Substitutions in a minibinder against a DUF1508 domain-containing protein

The target is a DUF1508 domain-containing protein, or possibly one domain of it: MAGFYELKKSSDGQFMFNLKAGNGEIILTSERYTAKSSAENGIESVQTNSPKDERYEKKTSTRGEPYFVLKGANGLTIGRSEMYSSTSARDNGIESVKTNGPTKDVRDKT

The starting design is a helical minibinder of 73 residues: SRLAEALSLYEKDPSDTIAFQELVDAALSPREAREYLRSFLERNDFSKMSGRDREELVSRQREAVERRERALQ

Predicted complex (target, then binder):
Amino acid sequence: MAGFYELKKSSDGQFMFNLKAGNGEIILTSERYTAKSSAENGIESVQTNSPKDERYEKKTSTRGEPYFVLKGANGLTIGRSEMYSSTSARDNGIESVKTNGPTKDVRDKT
Amino acid sequence: SRLAEALSLYEKDPSDTIAFQELVDAALSPREAREYLRSFLERNDFSKMSGRDREELVSRQREAVERRERALQ
Repeated sequence: MAGFYELKKSSDGQFMFNLKAGNGEIILTSERYTAKSSAENGIESVQTNSPKDERYEKKTSTRGEPYFVLKGANGLTIGRSEMYSSTSARDNGIESVKTNGPTKDVRDKT
Repeated sequence: SRLAEALSLYEKDPSDTIAFQELVDAALSPREAREYLRSFLERNDFSKMSGRDREELVSRQREAVERRERALQ
């Protein structure tokens, strides 16, 4: 079951997207954008970069929680995972983003 | 707290624009929001970015700050 993007407009009028696994679980969250086209470009960046191991940065919060960010070619953060309970769960999350990120299924909920 | 979490993420990685925008959302005054933008500009290394990429990144973060400033008026 392939994943999909949800493009959303927040209550304050800004745009963002989530990448979801096929079961609907959110696996990557974008920043907020003031223009819809900017969020759409962000989706394209995730589609391009998600298959590439070198674009992932494994991180730990000051509370010790593993997470990761996905970066574009220029080093900019283009998406962030949830906080995980273990490094194993975080690594599974990376594999899920690699598998699902190339999807062309973009669901416009704006 | 969400502020404490966003601060910890941003302090560890100033290029984490998602954490940055979460800090901006928690700002309690226009001055505090503007100070987050100043911090972002001071703590990030833009030397390996094209001028276009730098301006695009900075413009998005400035817009987030300006939006928060307006909300606090």

The site on the target spans strands, loops and part of a helix. One stretch runs from T29 to T34 and places acidic E31 beside basic R32. Another runs from N74 to R80 and includes hydrophobic L76. The target also presents Q14, aromatic Y67 and the basic residues K59, R63 and K71. All the complexes described here are models, so every binding outcome is a prediction rather than a measurement.

Each mutant is made from the baseline, the best design so far, and compared with it. The first baseline is the starting design, which cannot be placed on the target with confidence.

The first mutant combines S to W at position 1, at the binder's tip, with D to E at position 25 in helix 2. It is predicted to bind more weakly. One substitution adds a large ring and the other lengthens an acid, but neither design has a reliable placement and the effects cannot be separated. Both are dropped.

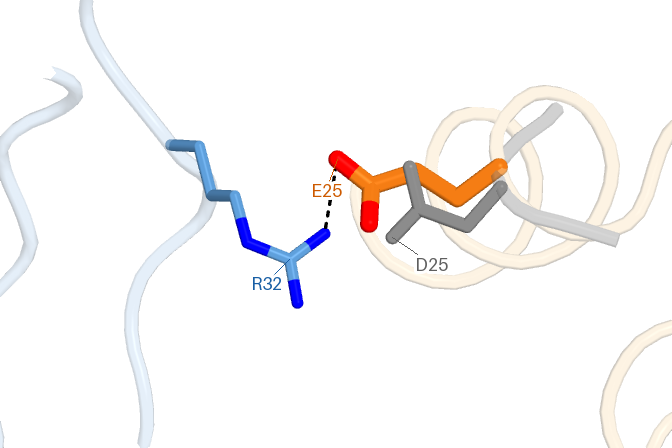
Binder substitution D to E at position 25 near target R32, with the old side chain gray, the new one orange and target residues blue, as in all close-ups. These views use one predicted model apiece and draw its polar contacts as dashes; the text goes by what most predictions agree on, which may be fewer bonds.

With A to E at position 4, in helix 1, predicted affinity is about the same. The binding geometry remains uncertain, so the added charge has no identifiable partner. A4 stays.

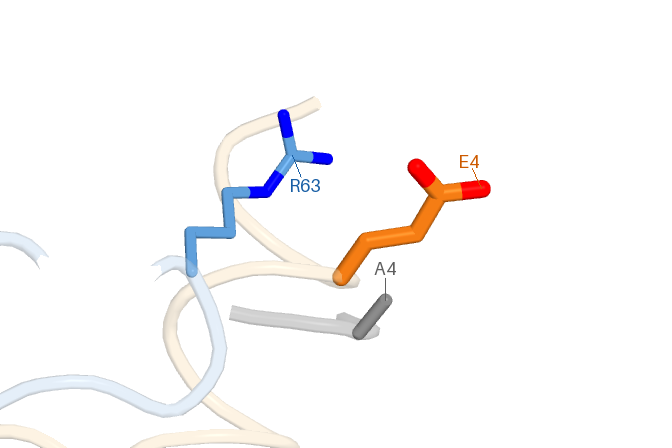
A to E at binder position 4, with target R63.

Changing D to A at position 16, in the loop before helix 2, decreases predicted affinity. A carboxylate is lost, though there are no trustworthy contacts to show why that matters. The baseline keeps D16.

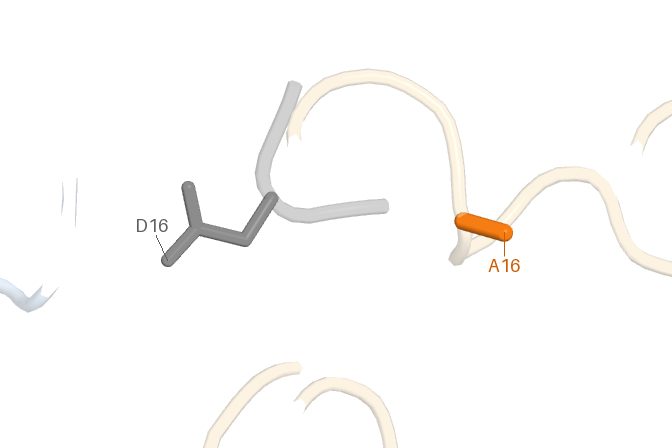
D to A at binder position 16, with the old binder laid onto the new pose and no target residue close enough to draw.

A mutant with Q to Y at position 61, in helix 4, is predicted to bind more weakly. A flexible amide becomes a bulky ring, but the complex is too uncertain to explain the result. The substitution is discarded.

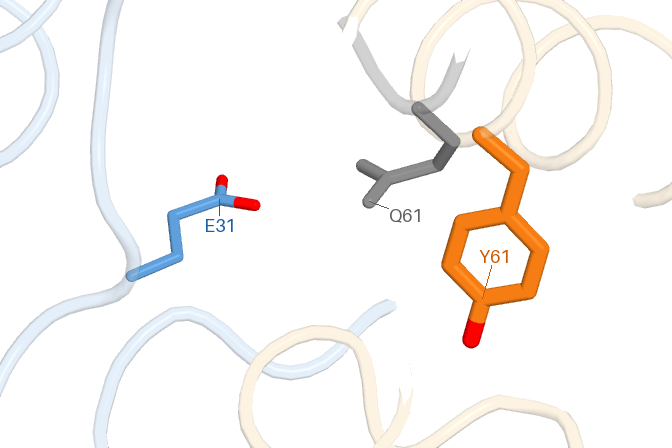
Q to Y at binder position 61, with target E31.

For A to E at position 19, in helix 2, predicted affinity decreases. Again there is no dependable interface to interpret, and the starting design remains the baseline.

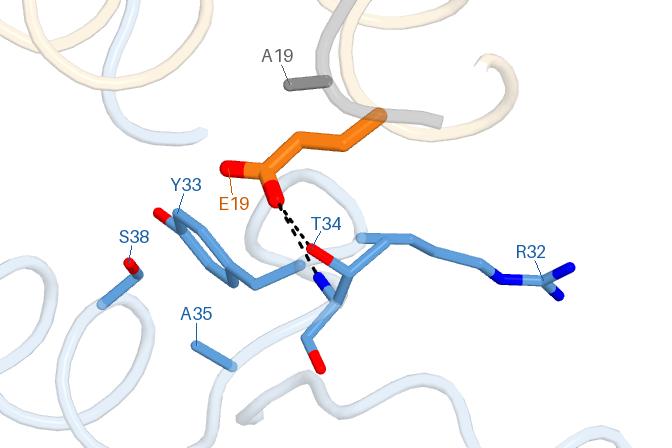
A to E at binder position 19, with the old binder laid onto the new pose beside target R32, Y33, T34, A35 and S38.

With K to A at position 12, in helix 1, predicted affinity increases. The binder now takes a well-defined position, with A12 resting against target S61 and Y67. This part of the target carries K59, R63 and K71, so a long, positive lysine may have been crowded or repelled where a methyl group fits. This mutant becomes the baseline.

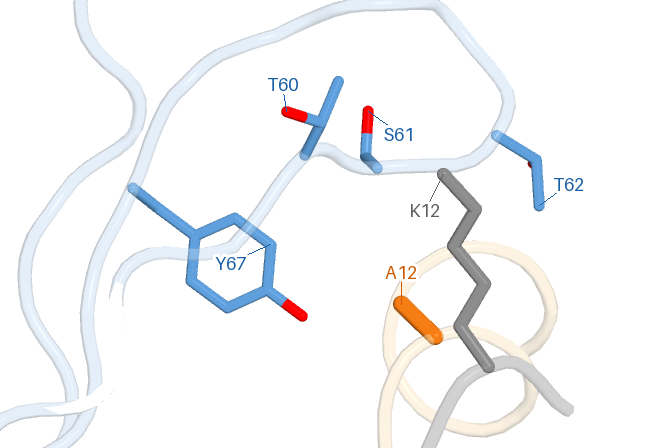
K to A at binder position 12, with target T60, S61, T62 and Y67.

The substitution Q to Y at position 61, now made alongside A12, decreases predicted affinity. This time there is a contact to read: binder Q61 hydrogen-bonds to target E31. With tyrosine, the binder's placement becomes uncertain. Tyrosine can also donate a hydrogen bond, but its rigid ring probably cannot put the donor where the amide did. Q61 is retained.

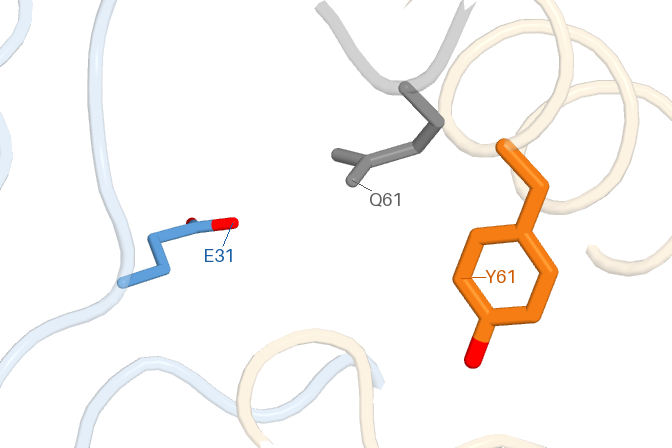
Q to Y at position 61 of the A12 binder, with target E31.

The mutant carrying R to Y at position 60, in helix 4, is predicted to bind far more weakly. Binder R60 forms a salt bridge with target E31, whereas the mutant has no reliable binding geometry. Losing the charge pair may contribute, or the ring may simply fit poorly here. The baseline is unchanged.

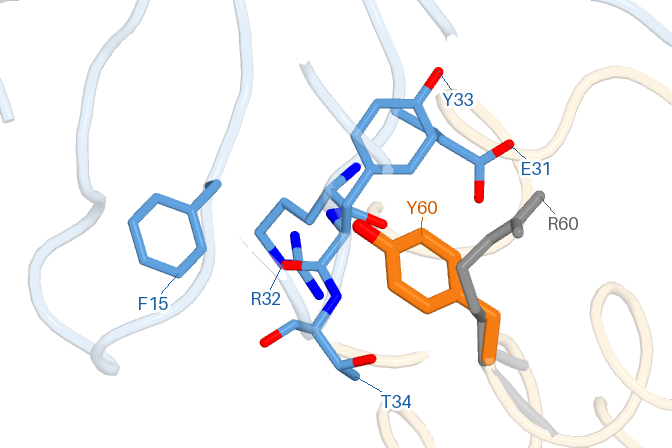
R to Y at binder position 60, laid onto the earlier design's pose, with target F15, E31, R32, Y33 and T34.

Pairing D to N at position 16 with R to N at position 67, in helix 4, decreases predicted affinity sharply. In the baseline, D16 only grazes target V69, T77 and R80, while R67 lies against target Q14. The mutant loses both charges and cannot be placed reliably. The earlier alanine result hints that D16 matters, but either substitution could be responsible, and neither is kept.

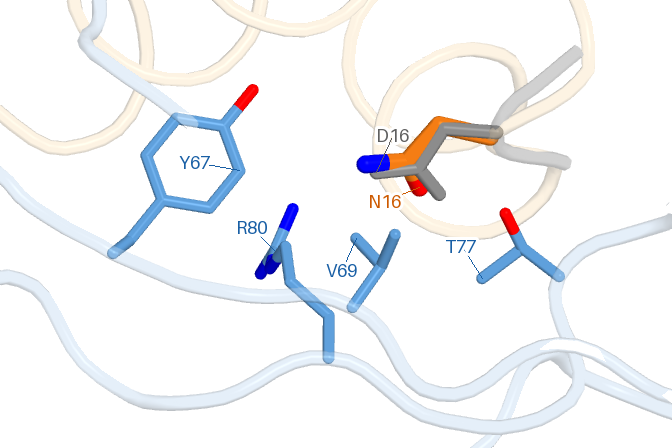
D to N at binder position 16, laid onto the earlier design's pose, with target Y67, V69, T77 and R80.

A mutant with I to L at position 18, in helix 2, is predicted to bind more tightly. Isoleucine touches target S30, E31, G79 and R80, while leucine sits against T29, E31 and R80. These side chains are isomers, so the gain probably comes from shape. Leucine branches farther from the backbone, which may suit this surface and is generally better tolerated in a helix. L18 joins A12 in the baseline.

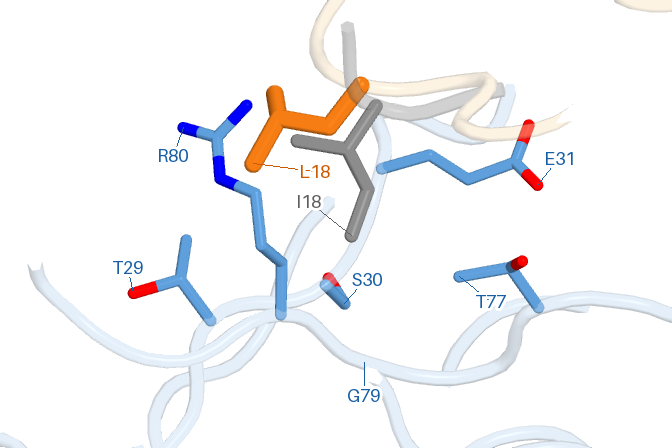
I to L at binder position 18, with target T29, S30, E31, T77, G79 and R80.

Changing Q to E at position 21, in helix 2, greatly decreases predicted affinity. Binder Q21 hydrogen-bonds to target E31 and to the backbone of target R32, and also packs against that arginine. Glutamate has nearly the same shape, but lacks the amide's hydrogen-bond donor and would face E31 with a like charge. That plausibly explains why the complex is no longer well defined. Q21 stays.

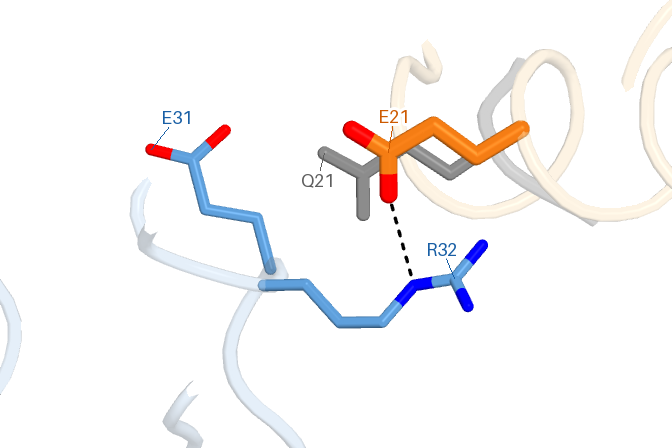
Q to E at binder position 21, with target E31 and R32.

With L to Y at position 18, the design is predicted to bind far more weakly. Leucine's fit against target T29, E31 and R80 gives way to an uncertain placement. Taken with the isoleucine comparison, this suggests a spot that is selective about shape and has little room for a ring. The baseline keeps L18.

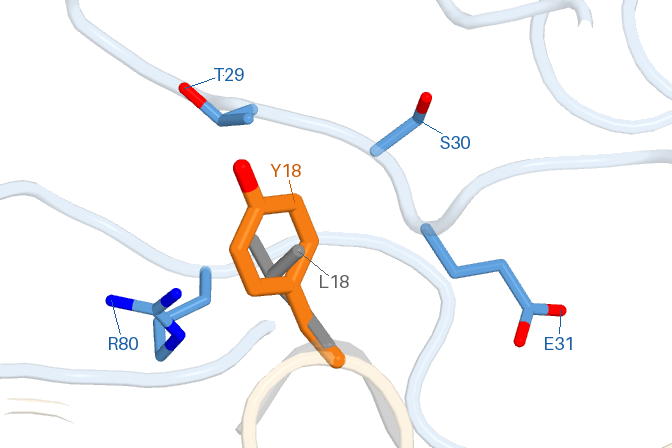
L to Y at binder position 18, with target T29, S30, E31 and R80.

When Q to E at position 21 is combined with E to M at neighboring position 22, predicted affinity decreases steeply. The mutant lacks both the amide that bonds to target E31 and R32 and the acid that forms a salt bridge with target R80, and it finds no convincing position. The substitution at 21 causes a large loss alone, so this says little about methionine at 22. Both are discarded.

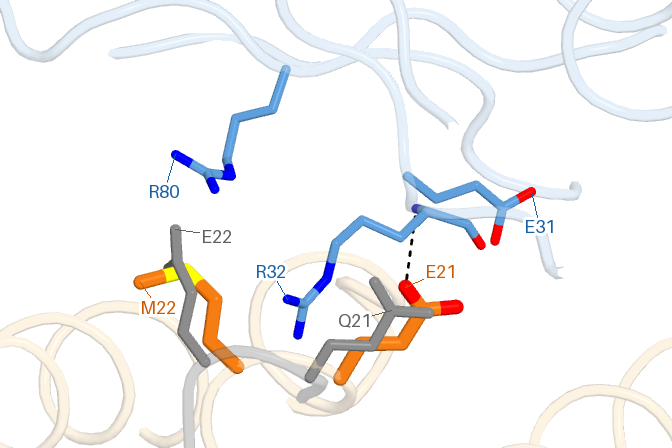
Q to E at binder position 21 and E to M at position 22, with target E31, R32 and R80.

The mutant with A to R at position 12 and L to I at position 18 is predicted to bind more weakly. Binder A12 only brushes target T60 and Y67 in this baseline, whereas arginine hydrogen-bonds to the backbone of target T60 and S61. Isoleucine resumes its earlier contacts, trading target T29 for S30 and G79. Elsewhere, binder S8 loses its hydrogen bonds to target T62, and binder D16 loses a salt bridge to target R80. Undoing the leucine gain could account for the result, and arginine's new bonds evidently do not make up the difference. A12 and L18 remain.

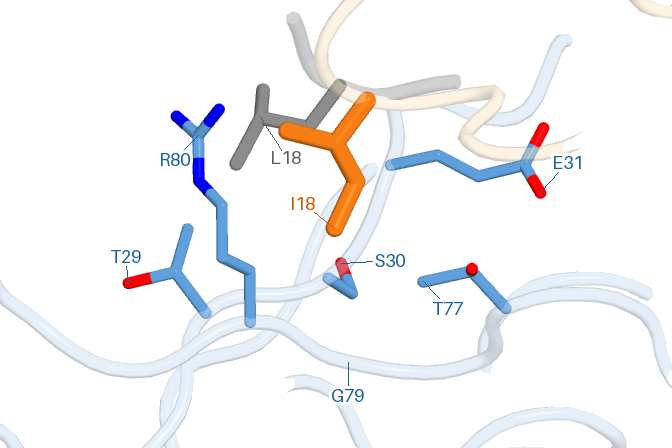
L to I at binder position 18, with target T29, S30, E31, T77, G79 and R80.

For M to H at position 49, in the loop before helix 4, predicted affinity decreases. Methionine leans on target L76. Histidine keeps that contact, touches target G75 and hydrogen-bonds to the backbone of target N74, while binder L9 gains contact with target R80. These additions do not explain the loss, although a flexible, nonpolar side chain may be the better neighbor for a leucine. M49 is kept.

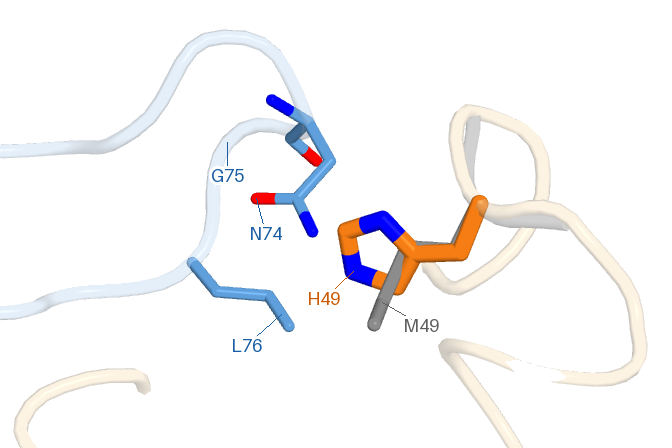
M to H at binder position 49, with target N74, G75 and L76.

The substitution L to E at position 9, in helix 1, decreases predicted affinity sharply. Binder L9 nestles against target Y67 and M83, and the glutamate mutant cannot be positioned with confidence. A likely reason is the cost of taking a charge out of water and placing it among largely nonpolar groups. L9 stays.

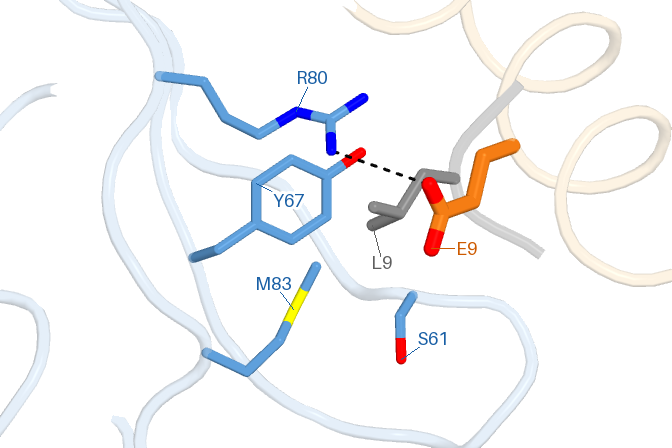
L to E at binder position 9, with target S61, Y67, R80 and M83.

Changing K to N at loop position 48 leaves predicted affinity essentially unchanged. Both side chains make only glancing contact with target N74, as expected for a position at the rim of the interface. The baseline retains K48.

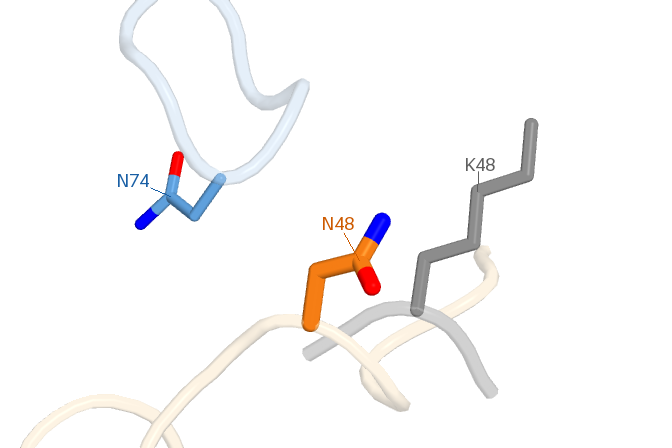
K to N at binder position 48, with target N74.

A mutant with R to N at position 60 and A to M at position 64, both in helix 4, is predicted to bind far more tightly. Position 60 gives up its salt bridge to target E31 but stays against Y33, and the asparagine hydrogen-bonds to the backbone of target R32 and T34 and to the T34 side chain. Binder A64 had no consistent contact, whereas methionine reaches target Q14, R32, Y33 and T34.

The rest of the interface shifts too. Binder S15 gains hydrogen bonds to the backbone of target G75 and T77 and packs against L76, while binder S8 loses its bonds to target T62 and binder L9 leaves target Y67. A short amide and a long nonpolar side chain, one helical turn apart, appear to complement the target's R32 to T34 loop. Neither is tested alone, so the credit belongs to the pair, and both enter the baseline.

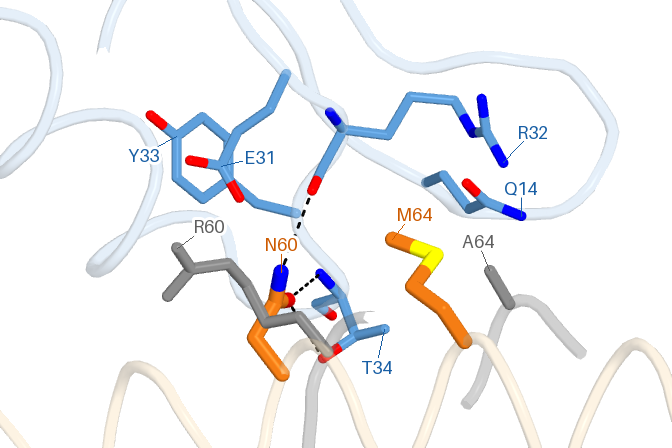
R to N at binder position 60 and A to M at position 64, with target Q14, E31, R32, Y33 and T34.

With D to S at position 16, predicted affinity decreases greatly. Both residues touch target T77, so the local contacts do not explain it. Elsewhere, binder T17 gains packing against target E31, but binder T17 and F40 both leave target L76, and binder M64 leaves target T34. Aspartate often stabilizes the start of a helix, and its charge may suit the basic target residues nearby. Either role would fit the alanine and asparagine mutants as well. D16 is retained.

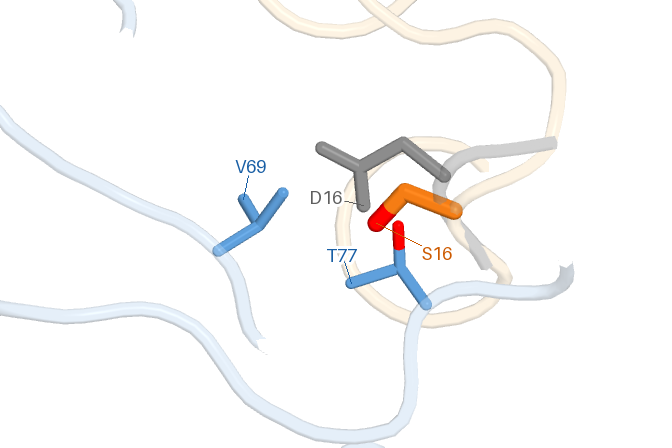
D to S at binder position 16, with target V69 and T77.

The best design overall carries A12, L18, N60 and M64. It has a confidently modeled interface and is predicted to bind far more tightly than the starting design.

Its sequence is: SRLAEALSLYEADPSDTLAFQELVDAALSPREAREYLRSFLERNDFSKMSGRDREELVSNQREMVERRERALQ

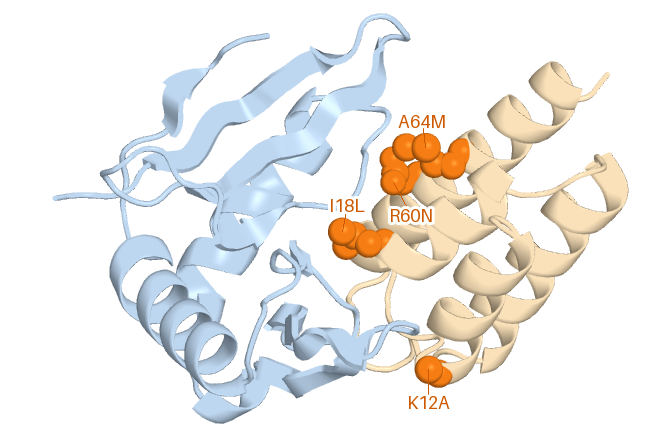
The whole final complex, with the target pale blue, the binder pale orange and the side chains that differ from the start as orange spheres.

The predictions favor a binder that meets the target's E31 to T34 loop with neutral hydrogen-bonding side chains, here T17, Q21, N60 and Q61, with methionine at 64 accompanying N60. They also favor a small residue at binder position 12, leucine at 18, aspartate at 16, and nonpolar side chains at 9 and 49. In the final model, binder S15, T17, F40 and N44 gather around target L76. Salt bridges join binder E5 to target R63, binder D13 to target K59 and K71, binder E22 to target R80, binder D25 to target R32, and binder R67 to target D12, though none is tested in isolation.

The predictions disfavor tyrosine at binder positions 18, 60 and 61, glutamate at 9, 19 and 21, histidine at 49, lysine at 12, and the loss of D16. On this surface, matching shape and charge appears to matter more than simply adding contacts.